# A minibinder for a TadE-like protein

The starting design was a 73-residue helical minibinder that lay against a TadE-like domain-containing protein from Pedococcus bigeumensis. All structures and binding outcomes described here came from computation, not experiment.

Target sequence: MLLMLIGGVIDFGNLYYNQLILSNAARDGVRLIASNSTASPAWTQAYIQQRITNSASPIVVSSAATSWTCTSGSSVTVTVTRSTAFKWTVLGMVPGLPTPTPTGKVQIACS

Starting design: LIEKLKAAIEELKNAKTKDEIISAFIKTTYLLAEYIDEINDADDDESEEEPLEELKEVLEEFTEAVLEIIANQ

Backbone model:
Amino acid sequence: MLLMLIGGVIDFGNLYYNQLILSNAARDGVRLIASNSTASPAWTQAYIQQRITNSASPIVVSSAATSWTCTSGSSVTVTVTRSTAFKWTVLGMVPGLPTPTPTGKVQIACS
Amino acid sequence: LIEKLKAAIEELKNAKTKDEIISAFIKTTYLLAEYIDEINDADDDESEEEPLEELKEVLEEFTEAVLEIIANQ
Repeated sequence: MLLMLIGGVIDFGNLYYNQLILSNAARDGVRLIASNSTASPAWTQAYIQQRITNSASPIVVSSAATSWTCTSGSSVTVTVTRSTAFKWTVLGMVPGLPTPTPTGKVQIACS
Repeated sequence: LIEKLKAAIEELKNAKTKDEIISAFIKTTYLLAEYIDEINDADDDESEEEPLEELKEVLEEFTEAVLEIIANQ
């Protein structure tokens, strides 16, 4: 009983940490895209993706966006996911418990 | 779903027998896992800040409930 309770706190703490990091990495990505005008781009897709990857370190991530530049009147969504699937450490022993997929997803409106 | 999660944590805080503790704990873990998936599937607002703040508060309450149970053992 005691080990399950402590393990639950650790696993959900780790889950929260993953969700927070991925969300923050996606937010960093959209902040760069917001300043990356389509008419005169300051950054390449590769540079923005590298910044997202650095922001999420040590979590190894993959990123995608609807656009890597901003056009006035459009919106952009950045999605950051783990390169390796999230897994429970202790709660995996619970039969039928779903394994969540922490994902950073942030959208902005271009101005 | 957050309302169900908060109710399950209250059940955990009020649990007095080992059977009640185990039942409330399993319910809470199941609902927490579902809540994370709901955050990632929901596309409300342009930000995840409000759902993450609620999740943080729920995890703090869950942790307090667990620590209180441990202290009473």

Binder helices 2 and 3 flanked a largely nonpolar stretch of the target running from Met1 to Tyr16. Helix 2 also reached target Leu91 and the proline-rich loop beyond it, while binder Asn40 and Glu48 hydrogen-bonded to target Gln19 and Ser23, respectively. Each round tested replacements in the best design so far, called the reference.

## Along the target's first helix

Round 1 combined F25L and Q73Y, and predicted engagement of the target waned sharply. Binder Phe25 had rested against target Met4, Leu5, Gly8 and Leu91, whereas Gln73 only grazed target Met1. The variant could not be placed reliably. Leucine may have underfilled the ring's space, though the new tyrosine could also have contributed.

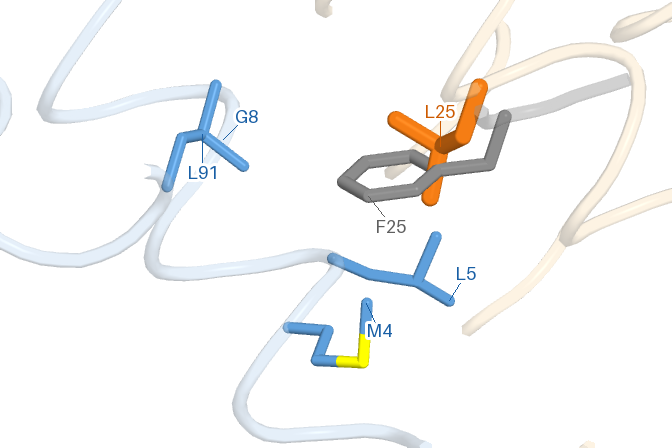
F25L beside target Met4, Leu5, Gly8 and Leu91, with the old side chain gray, the new one orange and target residues blue. Here and below, any dashes link polar atoms that lie close in one sampled model; the text counts only contacts that most of the models share.

Round 2 paired E46N with I69M, and all told, the variant was predicted to bind more weakly. Binder Glu46 had no lasting target contact, and Ile69 merely brushed target Leu5. No dependable complex emerged, and such marginal contacts did not explain the loss.

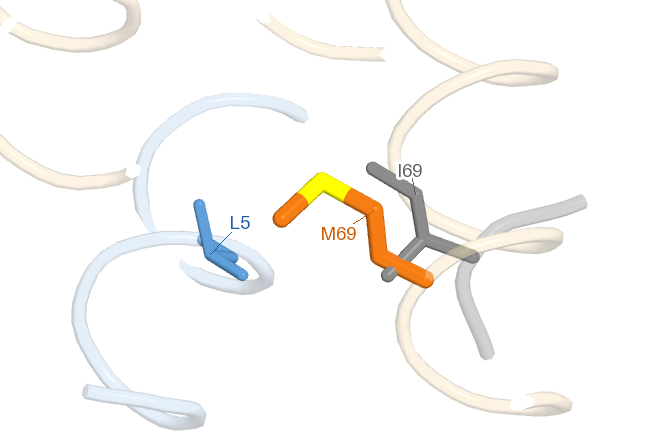
I69M near target Leu5.

With F25Y and I39Q in round 3, the binder's modelled hold was essentially unchanged. Tyr25 kept the packing against target Met4, Leu5 and Leu91 and added hydrogen bonds to the backbone of Met4 and Gly8. Binder position 39 lost a faint touch on target Gln19, and binder Ile21 left target Leu5. The site apparently tolerated a hydroxyl on the ring, but the starting design remained the reference.

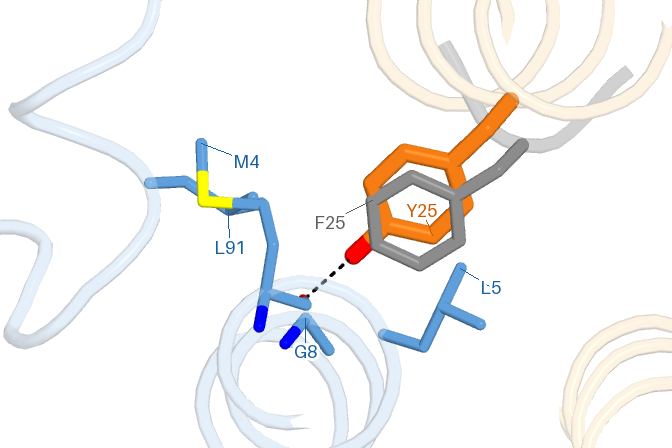
F25Y among target Met4, Leu5, Gly8 and Leu91.

Carrying F25G and E46H in round 4, the binder was predicted to bind far worse than the reference, with no trustworthy placement. Glycine removed the ring and tends to destabilize helices. Since binder Glu46 had no stable target partner, position 25 was the likelier cause.

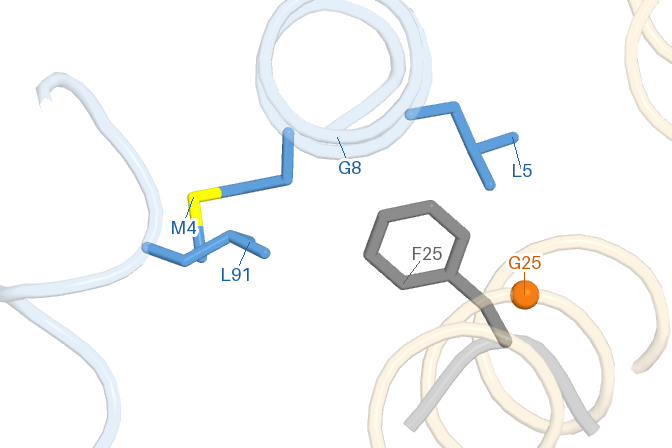
F25G facing target Met4, Leu5, Gly8 and Leu91.

## Around target Phe12 and Leu91

Introducing T29L in round 5 left predicted binding steady. Leucine met target Phe12 and Leu91, as threonine had. Elsewhere, binder Glu48 gained target Lys105 and binder Phe62 gained target Gly8. A larger, nonpolar side chain was evidently not enough to help.

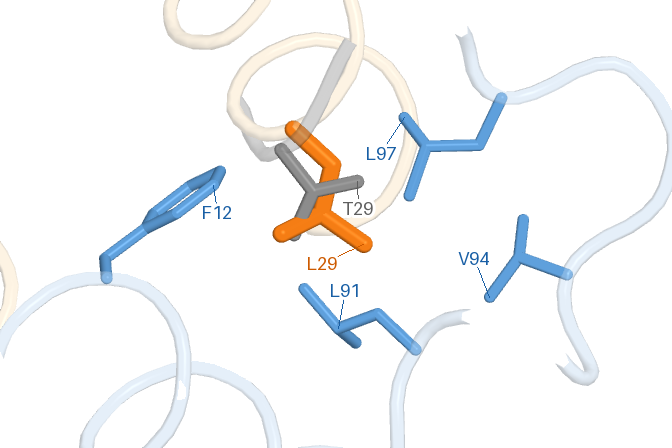
T29L with target Phe12, Leu91, Val94 and Leu97.

In round 6, the T29S and A33G variant looked neutral in the predictions. Ser29 kept target Phe12 and exchanged Leu91 for Leu97, while Gly33 only skimmed target Pro100, where alanine had packed. This face seemed to tolerate smaller residues.

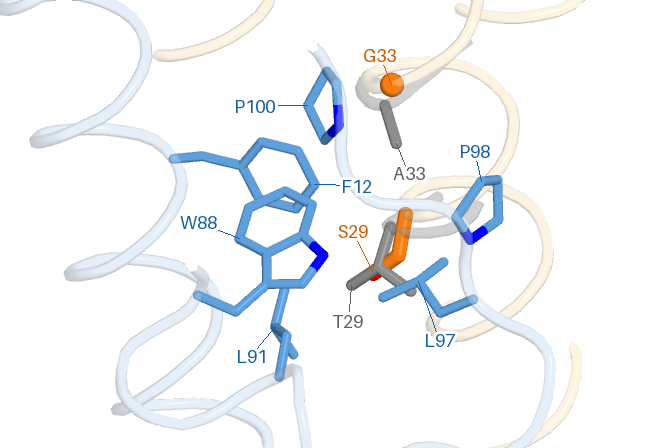
T29S and A33G near target Phe12, Trp88, Leu91, Leu97, Pro98 and Pro100.

Round 7 brought T29I and L52H, and predicted engagement waned. The resulting complex was too uncertain to read. Isoleucine might have fitted poorly by target Phe12 and Leu91, or the more polar histidine might have disturbed the packing of binder Leu52 against target Gln19.

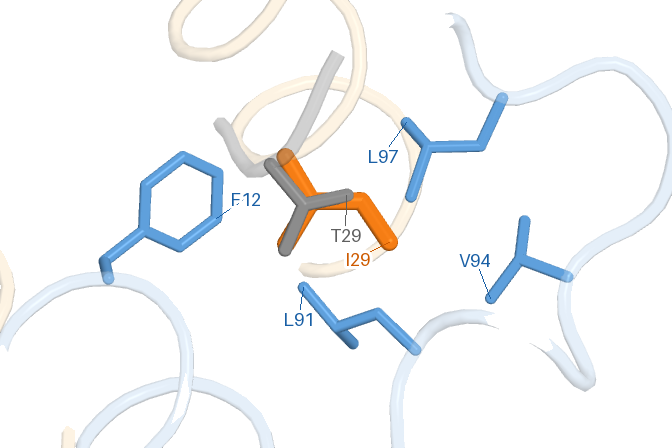
T29I beside target Phe12, Leu91, Val94 and Leu97.

With I21V and E46K together in round 8, the binder was, on balance, expected to bind no differently. The shorter Val21 still reached target Met1 and Leu5, and the reversed charge at binder position 46 found no lasting partner. Contact with target Leu97 passed from binder Tyr30 to Thr29.

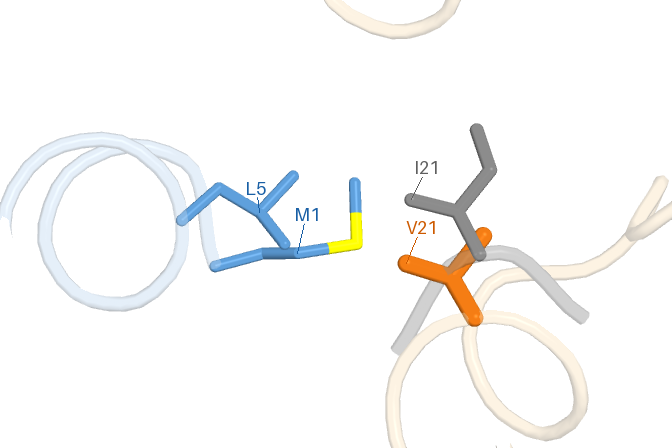
I21V against target Met1 and Leu5.

With T29V in round 9, the predicted hold tightened, and this variant became the reference. Valine retained target Phe12 and Leu91 and added Leu97, while target Gly8 switched from binder Phe25 to Phe62. Valine has threonine's shape with a methyl in place of the hydroxyl. Because leucine had brought no gain, the benefit probably came from being both nonpolar and compact.

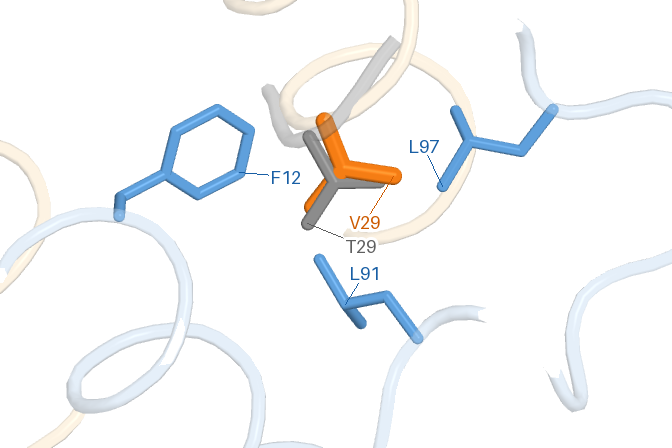
T29V among target Phe12, Leu91 and Leu97.

## The edges of the interface

Carrying E48H and K56G in round 10, the binder was predicted to bind better than the reference, and both were kept. Glu48 had hydrogen-bonded to target Ser23 and the Lys105 backbone. His48 gave up Ser23, packed against Lys105 and paired with it backbone to backbone. Gly56 lost most of lysine's contact with target Tyr16. A closer fit to the target's strand may have outweighed that loss, but neither replacement was tested alone.

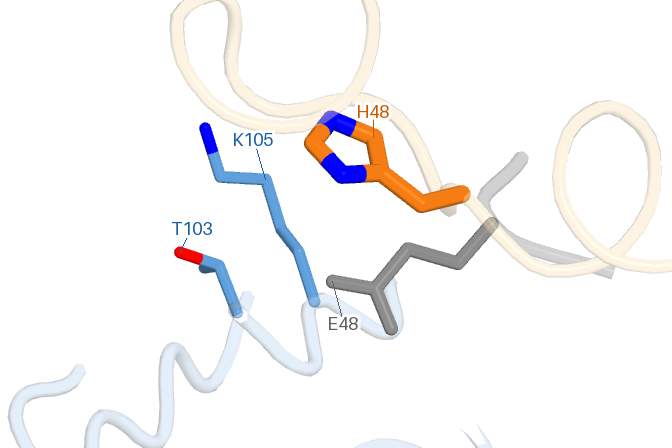
E48H by target Thr103 and Lys105, with the old binder superimposed on the new pose.

Introducing K18L in round 11 gave much looser predicted binding. Lysine had lain against target Met1, which leucine scarcely reached. Farther away, binder Ala33 lost target Pro98 and binder Asn40 lost packing on target Thr101 and Pro102, although binder Val29 regained target Leu97. Lysine's long, charge-tipped chain may have suited this edge, but the contacts only partly explained so large a drop.

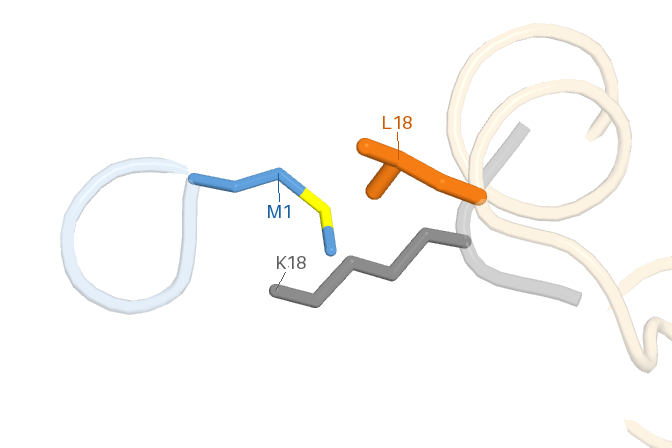
K18L next to target Met1.

In round 12, the L32I and E49L variant looked like a large step backward in the predictions. Ile32 preserved leucine's contact with target Phe12. Leu49, however, lost glutamate's salt bridge to target Arg27 and its packing on Val106, and binder Tyr30 shifted along the target loop. The missing charge pair was the most plausible cause, though isoleucine's weaker preference for helices could have added to it.

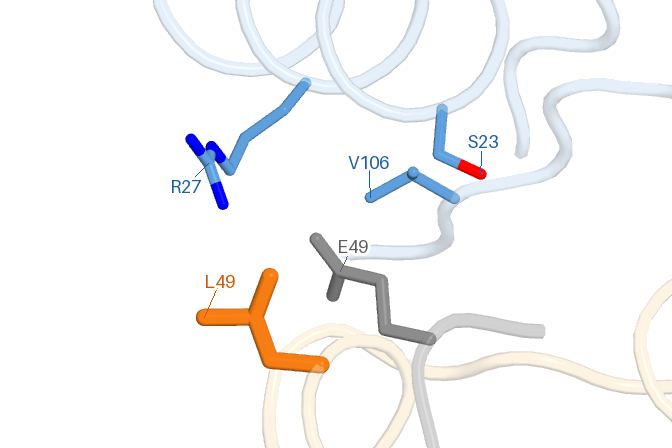
E49L near target Ser23, Arg27 and Val106.

## The proline-rich loop and the helix ends

Round 13 combined I22M and Y30F, and predicted engagement intensified, so both entered the reference. Met22 extended from target Met1 to Met4. Phe30 gave up tyrosine's hydrogen bond to the backbone of target Pro95, kept Val94, Gly96 and Leu97, and added Pro98. Broader nonpolar packing at either site may have outweighed that bond and a lost salt bridge between binder Asp44 and target Lys105.

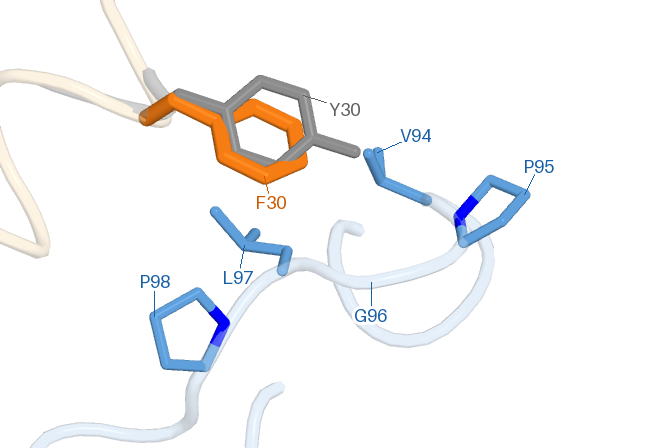
Y30F against the target loop from Val94 to Pro98.

Round 14 paired L55N with I70Q, and overall the variant was predicted to bind far more weakly. Asn55 stayed on target Tyr16 and hydrogen-bonded to Gln19, while Gln70 touched target Leu2 instead of Ile6. Binder Asn40, Asp44 and Asp45 lost bonds to target Thr103, Lys105 and Thr77, respectively. Polar amides were probably poor substitutes on this greasy face, despite the new hydrogen bond.

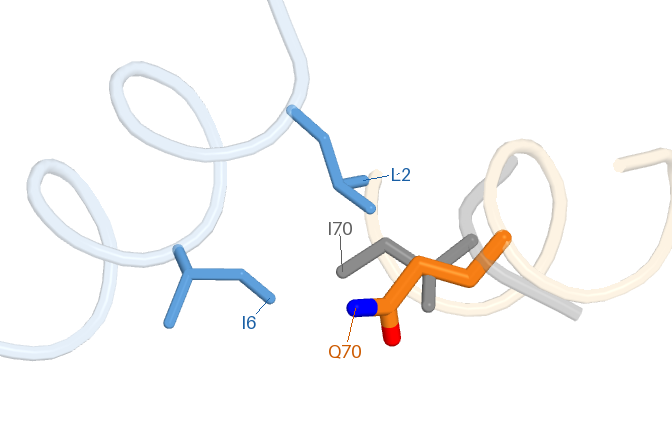
I70Q beside target Leu2 and Ile6.

With A33E and I69V in round 15, the modelled hold tightened, and both were carried forward. Alanine had only brushed the target loop, whereas Glu33 packed against target Leu97 and Pro98, presumably through its methylene groups. Val69, like isoleucine, just grazed target Leu5. Binder His48 gained a bond to the target Thr103 backbone, while binder Asn40 lost one to target Thr101. The contacts pointed to Glu33, although it was never tested alone.

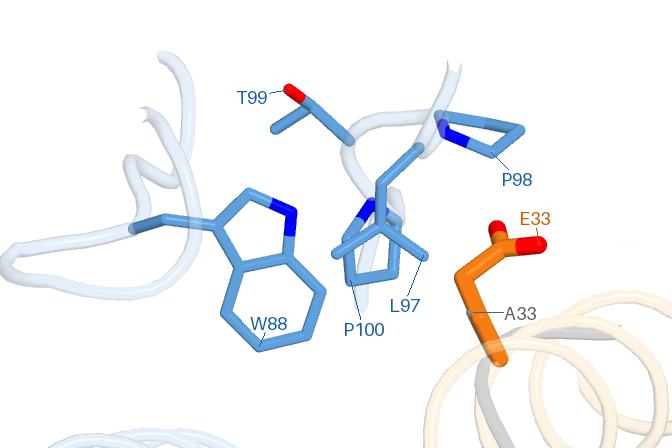
A33E alongside target Trp88, Leu97, Pro98, Thr99 and Pro100.

## Helix 3 and the loop before it

Carrying K18D and L52M in round 16, the binder was predicted to bind worse than the reference. The short Asp18 lost target Met1. Met52 kept leucine's contacts and added packing on target Tyr16 and Leu20, but binder Asp44 and Asp45 lost their backbone bonds to target Lys105 and Thr77. Either replacement could have been responsible.

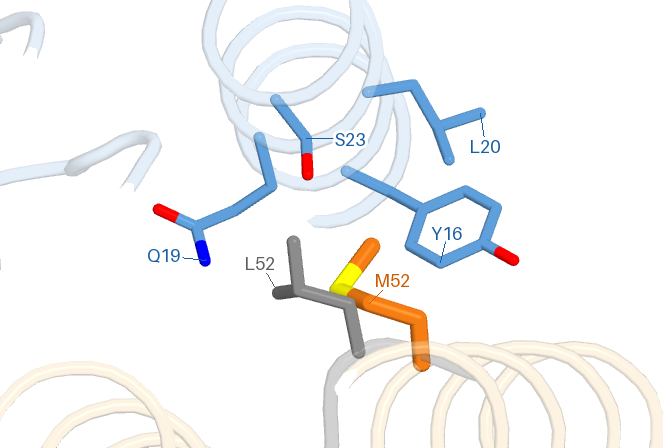
L52M among target Tyr16, Gln19, Leu20 and Ser23.

Introducing A42S and L52M in round 17 produced much looser predicted binding. Ser42 lacked alanine's backbone bond to target Lys105, Met52 lost stable contact with target Tyr16 and Gln19, and binder Asn40 and Asp44 also shed contacts. Losses this widespread suggested that the binder had shifted on the target.

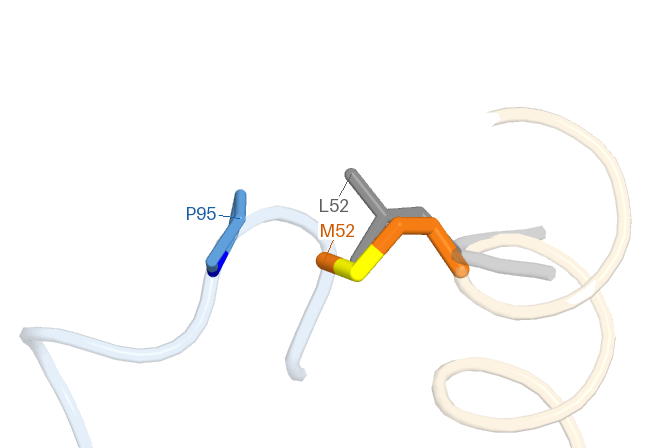
L52M and target Pro95, with the old binder superimposed on the new pose.

In round 18, the L52M and T63A variant looked like a step backward in the predictions. Met52 again added packing on target Tyr16 and Leu20, and Ala63 still met target Val9, but binder Ile70 lost target Leu5. The contacts offered no clear cause. Every variant containing Met52 had fared worse, which cast suspicion on it without isolating it.

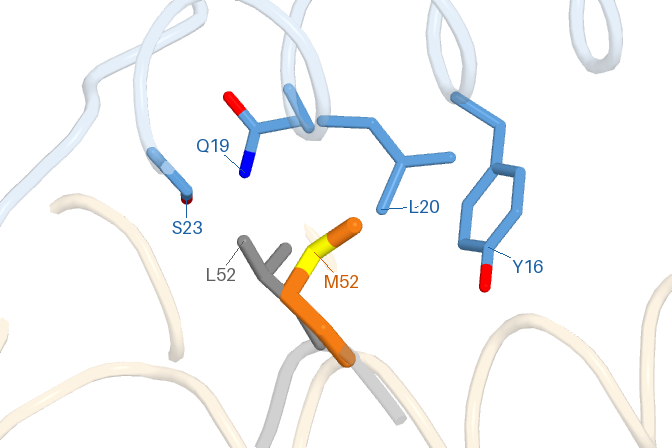
L52M beside target Tyr16, Gln19, Leu20 and Ser23.

Round 19 combined S47D and F62P, and predicted engagement fell steeply, leaving no credible complex. Binder Ser47 had hydrogen-bonded to the backbone of target Gln107, and Phe62 had packed against target Val9. Proline probably disrupted helix 3, and aspartate cannot donate a hydrogen bond as serine's hydroxyl does.

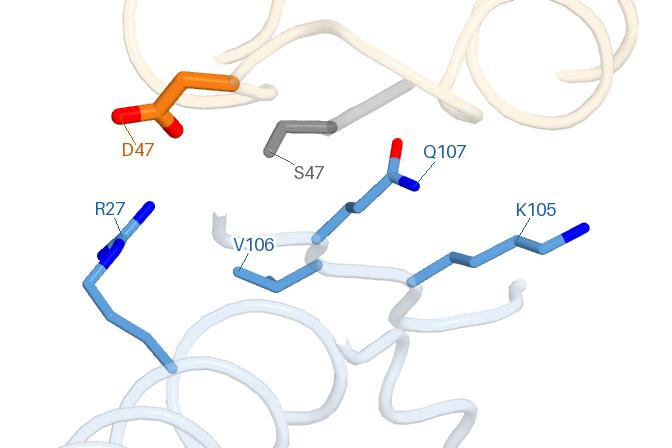
S47D near target Arg27, Lys105, Val106 and Gln107.

## The whole interface

The best design was the reference from round 15, carrying I22M, T29V, Y30F, A33E, E48H, K56G and I69V. It was predicted to bind far better than the start, with a confidently modelled interface.

Final design: LIEKLKAAIEELKNAKTKDEIMSAFIKTVFLLEEYIDEINDADDDESHEEPLEELGEVLEEFTEAVLEVIANQ

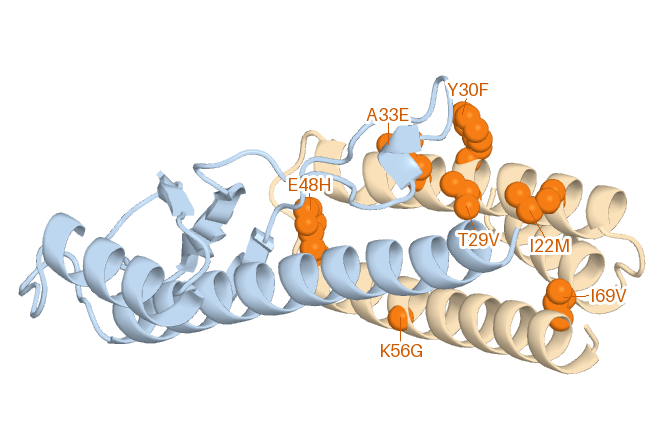
The final complex, with the target pale blue, the binder pale orange and side chains that differ from the start as orange spheres.

Along the target's nonpolar helix, the predictions favored an aromatic ring at binder position 25, a compact valine at 29, and hydrophobic residues at 55, 62 and 70. Against the proline-rich loop they favored Phe30 and Glu33, and near target Met1, Met22 and the long Lys18. At the polar end, the preferred design set binder Glu49 opposite target Arg27, kept Leu52 against target Gln19, and used Asn40, His48 and the loop between them to hydrogen-bond with the target's backbone.

The predictions argued against removing the ring at 25, shortening Lys18, replacing Leu52, losing the charge at 49, putting amides at 55 and 70, or placing proline within helix 3. Of these warnings, only that for Lys18 rested on a replacement tested alone. Extra contacts did not guarantee stronger predicted binding, so each was best judged by what happened across the rest of the interface.